Client: The target is the EXLDI protein from Actinomycetes: MCITMLIVMATRNVYVSDDDAELFSEAAELGGGLSPAVASGLRLFVEAKHRESAGLARVELDVDEGGVTVTKRFLGRRLLKHRQQSEQHLVVTEIFETARQQFAVYVRNIPTWTFTGLRSDGAGWGPADYEAVVRSLRIFPTSEDLKGVLTTEQWAAFERASEGQLVEDLDI

The starting minibinder is: GLPVIRHRKDPDDDELTFQIQHGERMLRRARAAGDSAAIRARIAFIKRKLRELRRERREYRARVAAAQ

Consultant: All structures and binding outcomes here are computed predictions, not measurements.

Client: Binder His22, in helix 1, rests against target Thr112 and Trp113 and hydrogen-bonds to the latter's backbone. Should p.His22Gln go into affinity maturation?

Consultant: No; it is predicted to undermine binding. Glutamine hydrogen-bonds to Thr112 but loses Trp113, which probably suits the ring better.

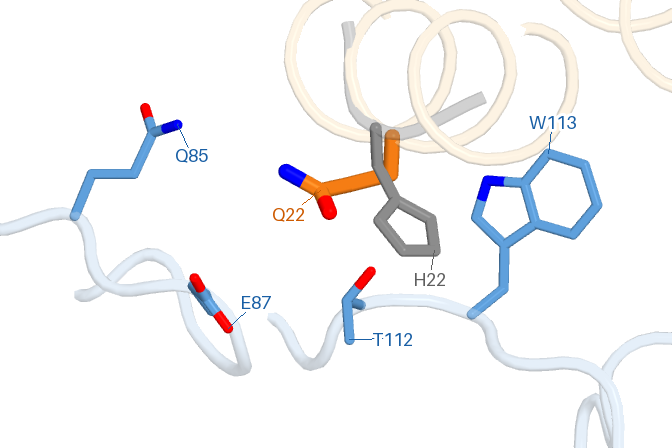
p.His22Gln beside target Thr112 and Trp113, with the old side chain gray, the new one orange and target residues blue. Dashes in these pictures mark polar contacts in a single prediction; a bond that most other predictions lack is treated as absent in the text.

Client: Glu15, in helix 1, touches target Ile110. Estimate whether p.Glu15Leu improves, impairs or maintains binding.

Consultant: It likely impairs it severely, leaving no reliable pose. Leucine might seem a natural partner for isoleucine, but this position may need polarity.

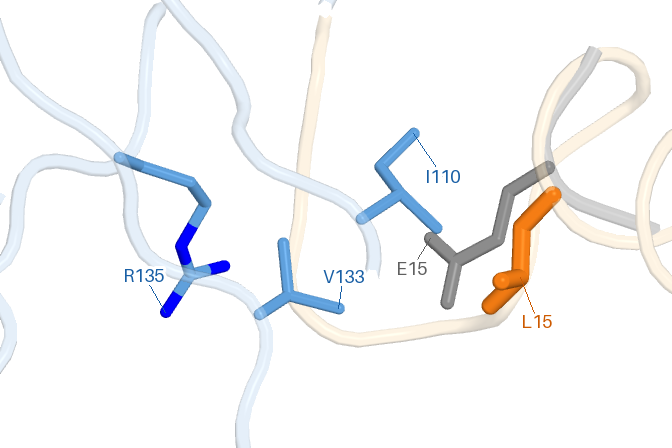
p.Glu15Leu near target Ile110 and Arg135.

Client: Ile5, on the binder's strand, contacts target Ala57, Val59 and Phe96. Would p.Ile5Val be a gain or a loss?

Consultant: A predicted loss. Backbone pairing with target Arg58 and Glu60 survives, but the Ala57 contact goes. Valine probably underfills this hydrophobic patch.

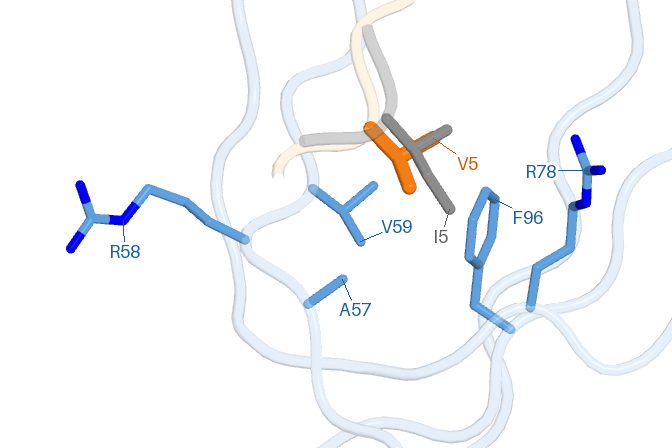
p.Ile5Val among target Ala57, Val59 and Phe96.

Client: Loop residue Asp12 forms a salt bridge with target Arg108, and helix 1's Phe18 lies against target Gln85, His89, Leu90, Ile110 and Thr112. In helix 2, Ala38 and Lys49 meet target Trp125 and Trp113, respectively. Should p.Asp12Glu, p.Phe18Ile, p.Ala38Met and p.Lys49Tyr advance together?

Consultant: No; predicted binding collapses, with no dependable pose. Losing the well-surrounded phenylalanine is a suspect, but this candidate cannot separate the edits.

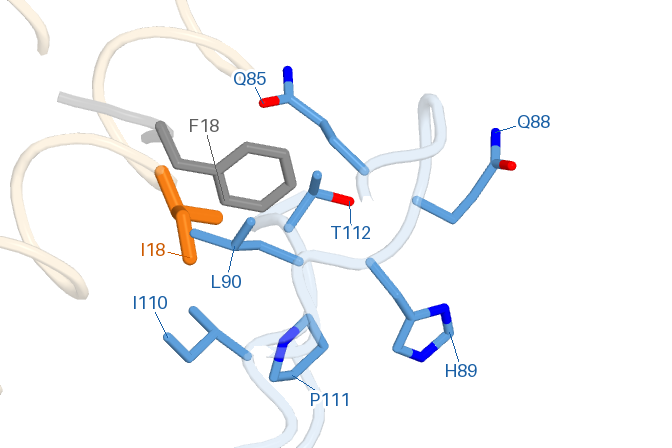
p.Phe18Ile laid onto the earlier design's pose, near target His89, Leu90 and Ile110.

Client: Estimate the effect of p.Leu2Arg, p.Ile5Val, p.Asp14Met and p.Ile46Asn. Ile5 fills that hydrophobic patch, and loop residue Leu2 touches target Arg51, Glu52 and Arg58. Helix 1's Asp14 pairs with target Lys81 and Arg83; helix 2's Ile46 contacts target Trp113 and Phe115.

Consultant: They likely impair binding greatly, and no convincing complex emerges. Valine already hurts alone; sacrificing salt bridges and more hydrophobic packing may compound that.

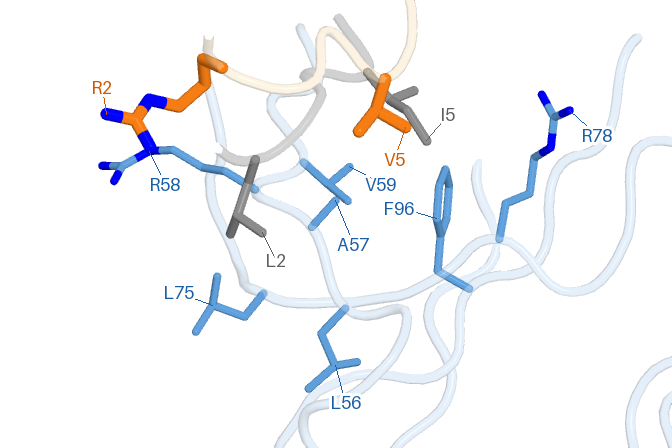
p.Ile5Val and p.Leu2Arg near target Ala57, Arg58 and Phe96.

Client: Loop residue Lys9 makes backbone hydrogen bonds with target Asp62 and Arg135, while helix 1's Arg29 pairs with target Glu87. Are p.Lys9Glu and p.Arg29Tyr a gain or a loss?

Consultant: A loss, as modelled. Glu9 keeps only the Asp62 bond, and uncharged Tyr29 finds no lasting partner. Either could be responsible.

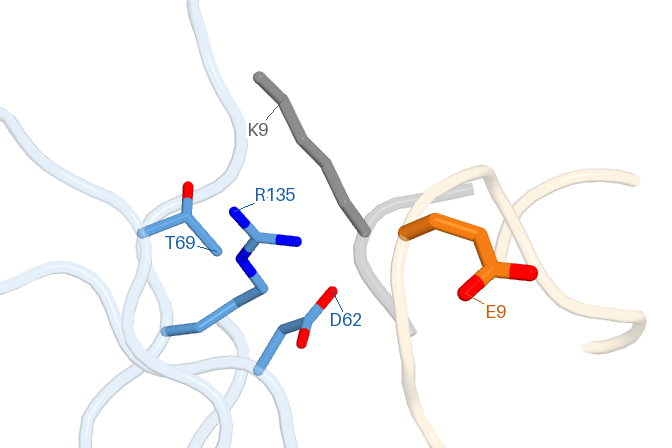
p.Lys9Glu near target Asp62 and Arg135.

Client: Val4, on the strand, only grazes target Arg58 and Glu60. Should p.Val4Arg go forward?

Consultant: No; it seems to weaken predicted binding. Arginine gains a salt bridge to Glu60 but sits close to Arg58, whose repulsion may outweigh it.

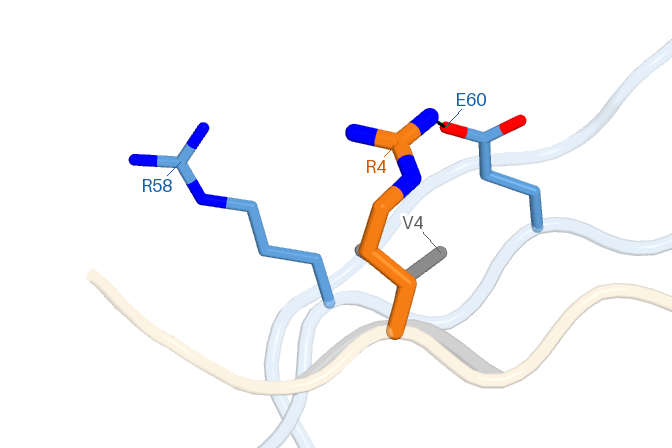
p.Val4Arg beside target Arg58 and Glu60.

Client: Estimate the effect of p.Glu15Val, p.Phe18Leu, p.Gln19Arg and p.Ala41Val. Glu15 and Phe18 share target Ile110; neighboring Gln19 hydrogen-bonds to target Pro111 and Trp113. Helix 2's Ala41 touches target Gly124.

Consultant: They likely impair binding heavily, and the pose becomes uncertain. Three interface residues on helix 1 change at once, so blame cannot be assigned.

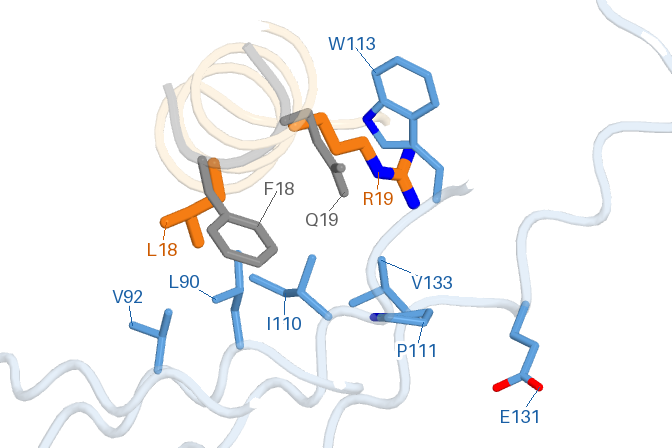
p.Phe18Leu and p.Gln19Arg near target Leu90, Ile110 and Trp113.

Client: Would p.Gln19Met alone, at that Pro111 and Trp113 contact, be a gain or a loss?

Consultant: A large predicted loss. Methionine keeps Trp113 but drops the Pro111 hydrogen bond, and binder Phe18 loses target Ile110. The flexible chain apparently offers nothing in compensation.

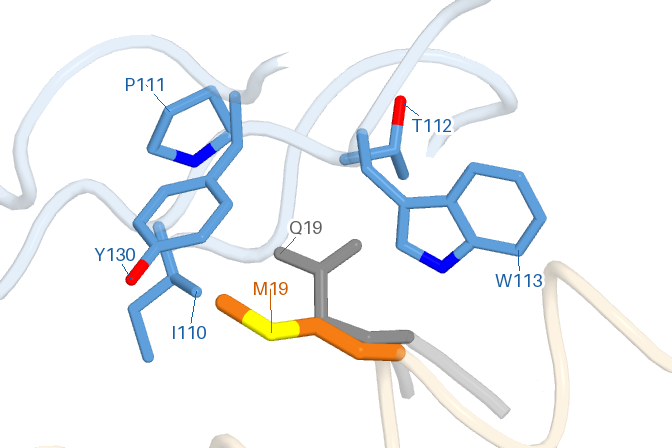
p.Gln19Met beside target Pro111 and Trp113.

Client: Terminal Gly1 has no stable contact, while Phe18 occupies its site around target Leu90. Should p.Gly1Ser and p.Phe18Tyr be included?

Consultant: No; they are predicted to undermine binding. Ser1 brushes target Glu52. Tyr18 hydrogen-bonds to the backbone of target Ser86 and His89 but loses Ile110, while binder Met26 and Ile46 lose target Phe115. The hydroxyl may shift the binder, though it is not tested alone.

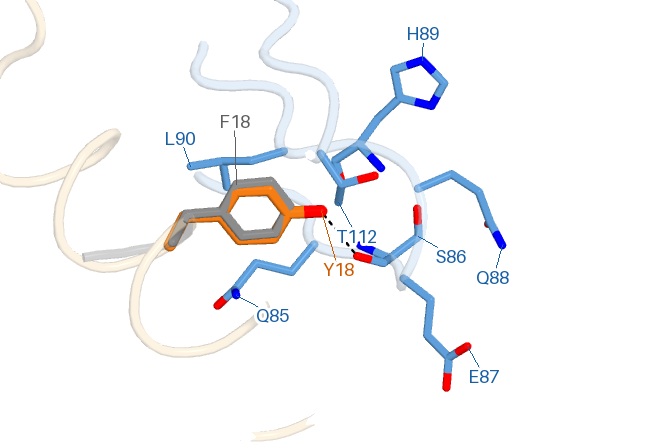
p.Phe18Tyr near target Ser86, His89 and Leu90.

Client: Estimate the effect of p.Phe18Ile by itself at that site.

Consultant: It likely impairs binding drastically, with no trustworthy pose. A branched chain probably cannot span the surface the ring covers. This could suffice to explain the earlier combination containing it.

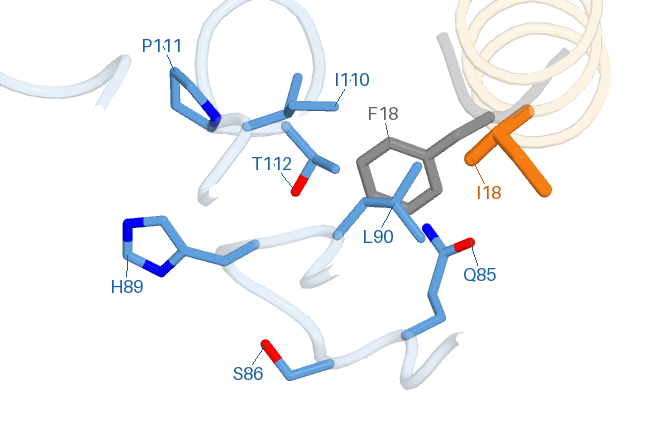
p.Phe18Ile among target His89, Leu90 and Ile110.

Client: Loop residue Arg8 pairs with target Glu60 and Asp62 and hydrogen-bonds to Thr71, close to Arg73. Glu15 touches target Ile110. Are p.Arg8Gly and p.Glu15Gln a gain or a loss?

Consultant: A predicted gain, making this the current lead. Gly8 gives up the salt bridges and makes a backbone hydrogen bond with target Arg135; Gln15 stays polar and keeps Ile110. Loop flexibility or relieved repulsion may help, but neither edit is isolated.

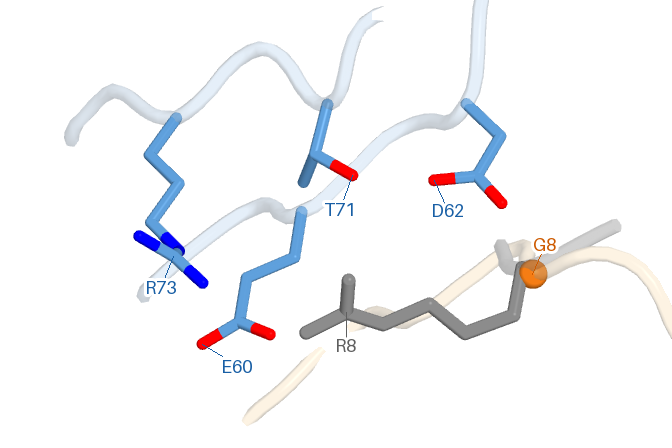
p.Arg8Gly near target Glu60, Asp62 and Arg73.

Client: Val4 and Ala38 now skim target Arg58 and Trp125, respectively, and Gly8 holds Arg135. Lys49 contacts target Trp113, Ala128 and Tyr130. Should p.Val4Leu, p.Gly8Ala, p.Ala38Gly and p.Lys49Leu join the current lead?

Consultant: No; predicted binding falls sharply. Leu4 packs more closely, but Ala8 loses Arg135, Gly38 detaches and Leu49 retains only Trp113. Those losses may add up.

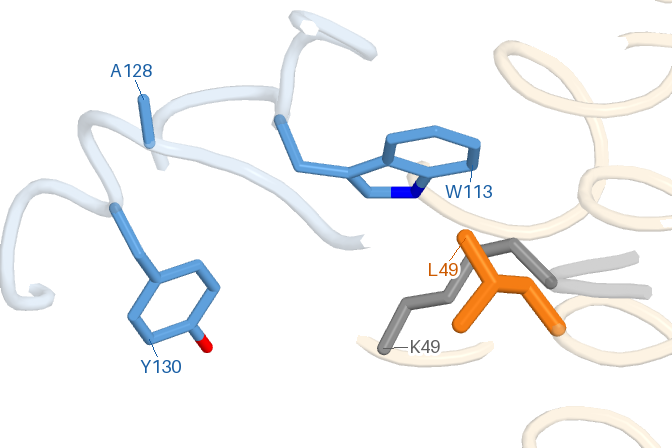
p.Lys49Leu near target Trp113, Ala128 and Tyr130.

Client: Asp14 now pairs with target Lys81, Arg83 and Arg108. Estimate the effect of p.Asp14Ile.

Consultant: It likely impairs binding severely. Isoleucine merely leans on Arg83, presumably leaving this positive cluster without its countercharge.

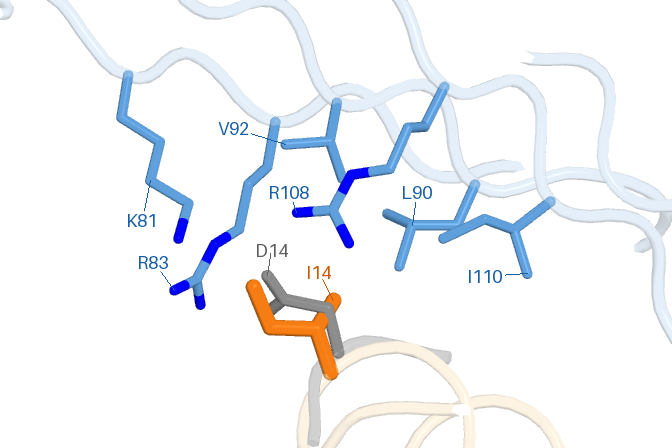
p.Asp14Ile facing target Lys81, Arg83 and Arg108.

Client: Gln19 now contacts target Trp113 and Tyr130. Would p.Gln19Tyr be a gain or a loss?

Consultant: A predicted gain, and it becomes the current lead. Tyrosine keeps both and adds target Ile110, while binder His22 gains a hydrogen bond to target Thr112. A rigid ring probably fills this aromatic corner better than methionine.

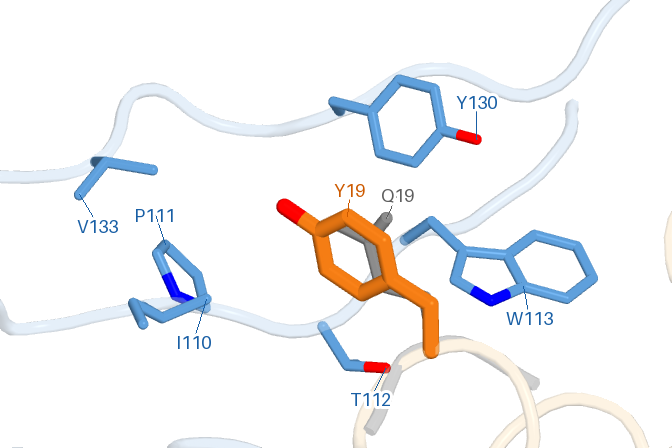
p.Gln19Tyr among target Ile110, Trp113 and Tyr130.

Client: Gly8 now lightly touches target Asp62 and Arg135, and Phe18 remains against target Leu90 and its neighbors. Should p.Gly8Gln and p.Phe18Ala advance?

Consultant: No; they seem to wreck predicted binding, leaving no credible pose. Removing the ring is a plausible cause, given the isoleucine result, though Gln8 may contribute.

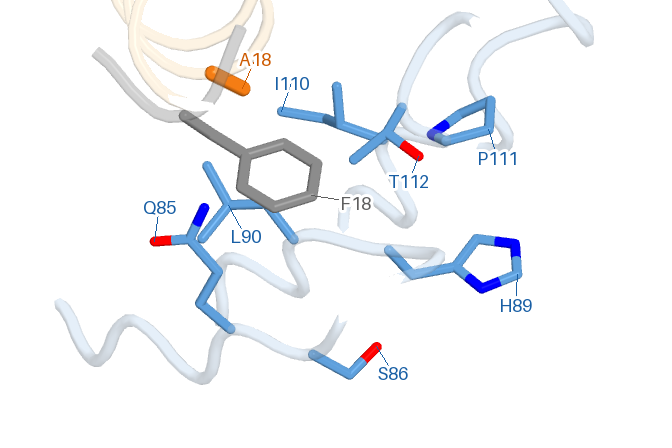
p.Phe18Ala near target His89, Leu90 and Ile110.

Client: Strand residue Arg6 pairs with target Glu60, and Tyr19 sits in its aromatic corner. Estimate the effect of p.Arg6Asn with p.Tyr19Phe.

Consultant: They likely impair binding greatly. Asn6 hardly reaches Glu60. Phe19 keeps tyrosine's contacts and adds target Thr112, but binder Phe18, His22 and Ile46 each lose an interaction. Either the salt bridge or the hydroxyl could matter.

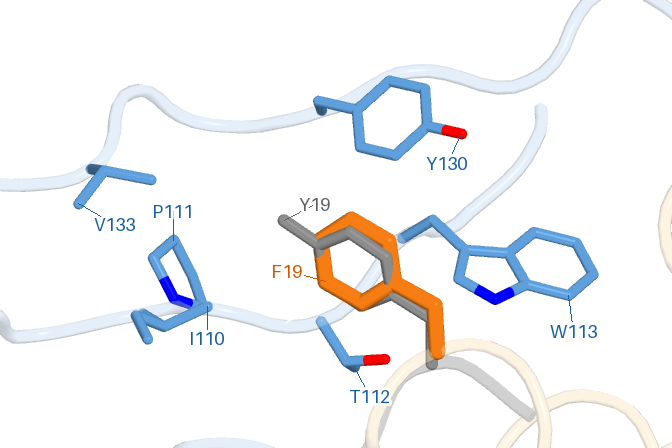
p.Tyr19Phe among target Ile110, Trp113 and Tyr130.

Client: Arg6 pairs with target Glu60, and adjacent His7 contacts target Leu61, Glu94, Tyr106 and Arg108. Helix 1's Met26 touches target Trp113 and Phe115, and Lys49 hydrogen-bonds to target Tyr130. Are p.Arg6Met, p.His7Arg, p.Met26Glu and p.Lys49Met a gain or a loss?

Consultant: A predicted gain; all four enter the current lead. Arg7 forms a salt bridge with Glu94, despite nearby target Arg78 and Arg108. Met49 keeps lysine's packing without its charge or hydrogen bond, Glu26 retains only Phe115, and Met6 scarcely meets Glu60. Arg7 and Met49 are plausible contributors, neither isolated. The position 6 salt bridge appears dispensable here.

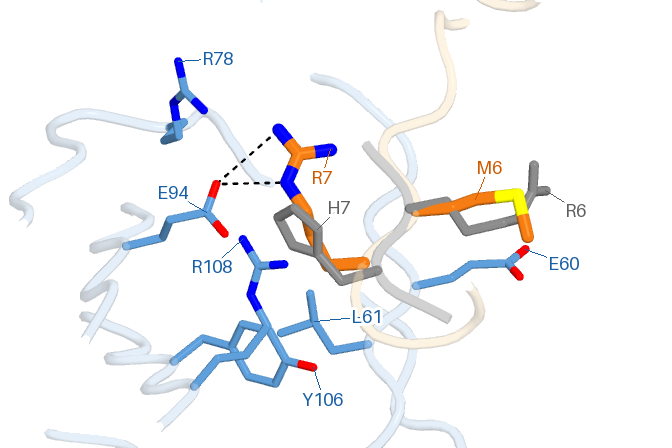
p.His7Arg and p.Arg6Met near target Glu60, Glu94 and Tyr106.

Client: Arg7 pairs with target Glu94, and helix 2's Arg42 lies against target Phe115 and Trp125. Should p.Arg7His and p.Arg42Glu go in?

Consultant: No; predicted binding drops steeply, without a reliable pose. Histidine serves in earlier leads, so suspicion leans toward Glu42, since aromatic faces generally prefer cations. The reversion could also matter.

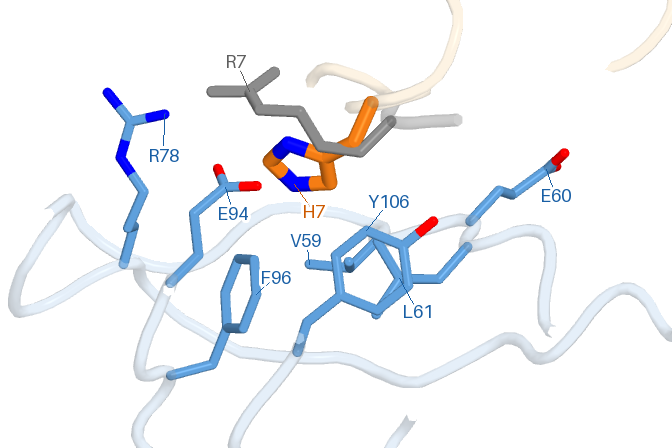
p.Arg7His near target Leu61, Glu94 and Tyr106.

Client: Which design is best overall?

Consultant: The current lead, predicted to bind far better than the start, with a confident interface: GLPVIMRGKDPDDDQLTFYIQHGERELRRARAAGDSAAIRARIAFIKRMLRELRRERREYRARVAAAQ

It carries p.Arg6Met, p.His7Arg, p.Arg8Gly, p.Glu15Gln, p.Gln19Tyr, p.Met26Glu and p.Lys49Met.

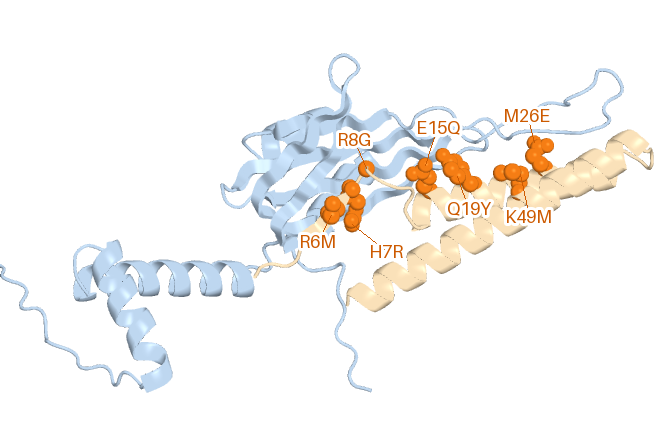
The final complex, with the target pale blue, the binder pale orange and changed side chains as orange spheres.

Client: What does this target want from a binder?

Consultant: The predictions favor a strand paired with target residues 58 to 62, with Ile5 filling the hydrophobic patch. On helix 1, they favor acidic Asp14 against the basic cluster, a polar residue at 15, Phe18 over target Leu90 and Ile110, and the rings of Tyr19 and His22 against target Trp113.

With evidence only from combined edits, they also favor binder Arg7 facing target Glu94, a flexible Gly8, and Arg42 and Met49 against the target's aromatic residues.

They disfavor shrinking binder Ile5, replacing Phe18 with an aliphatic residue, putting aliphatic side chains at 14, 15 or 19, and placing arginine at 4 beside target Arg58.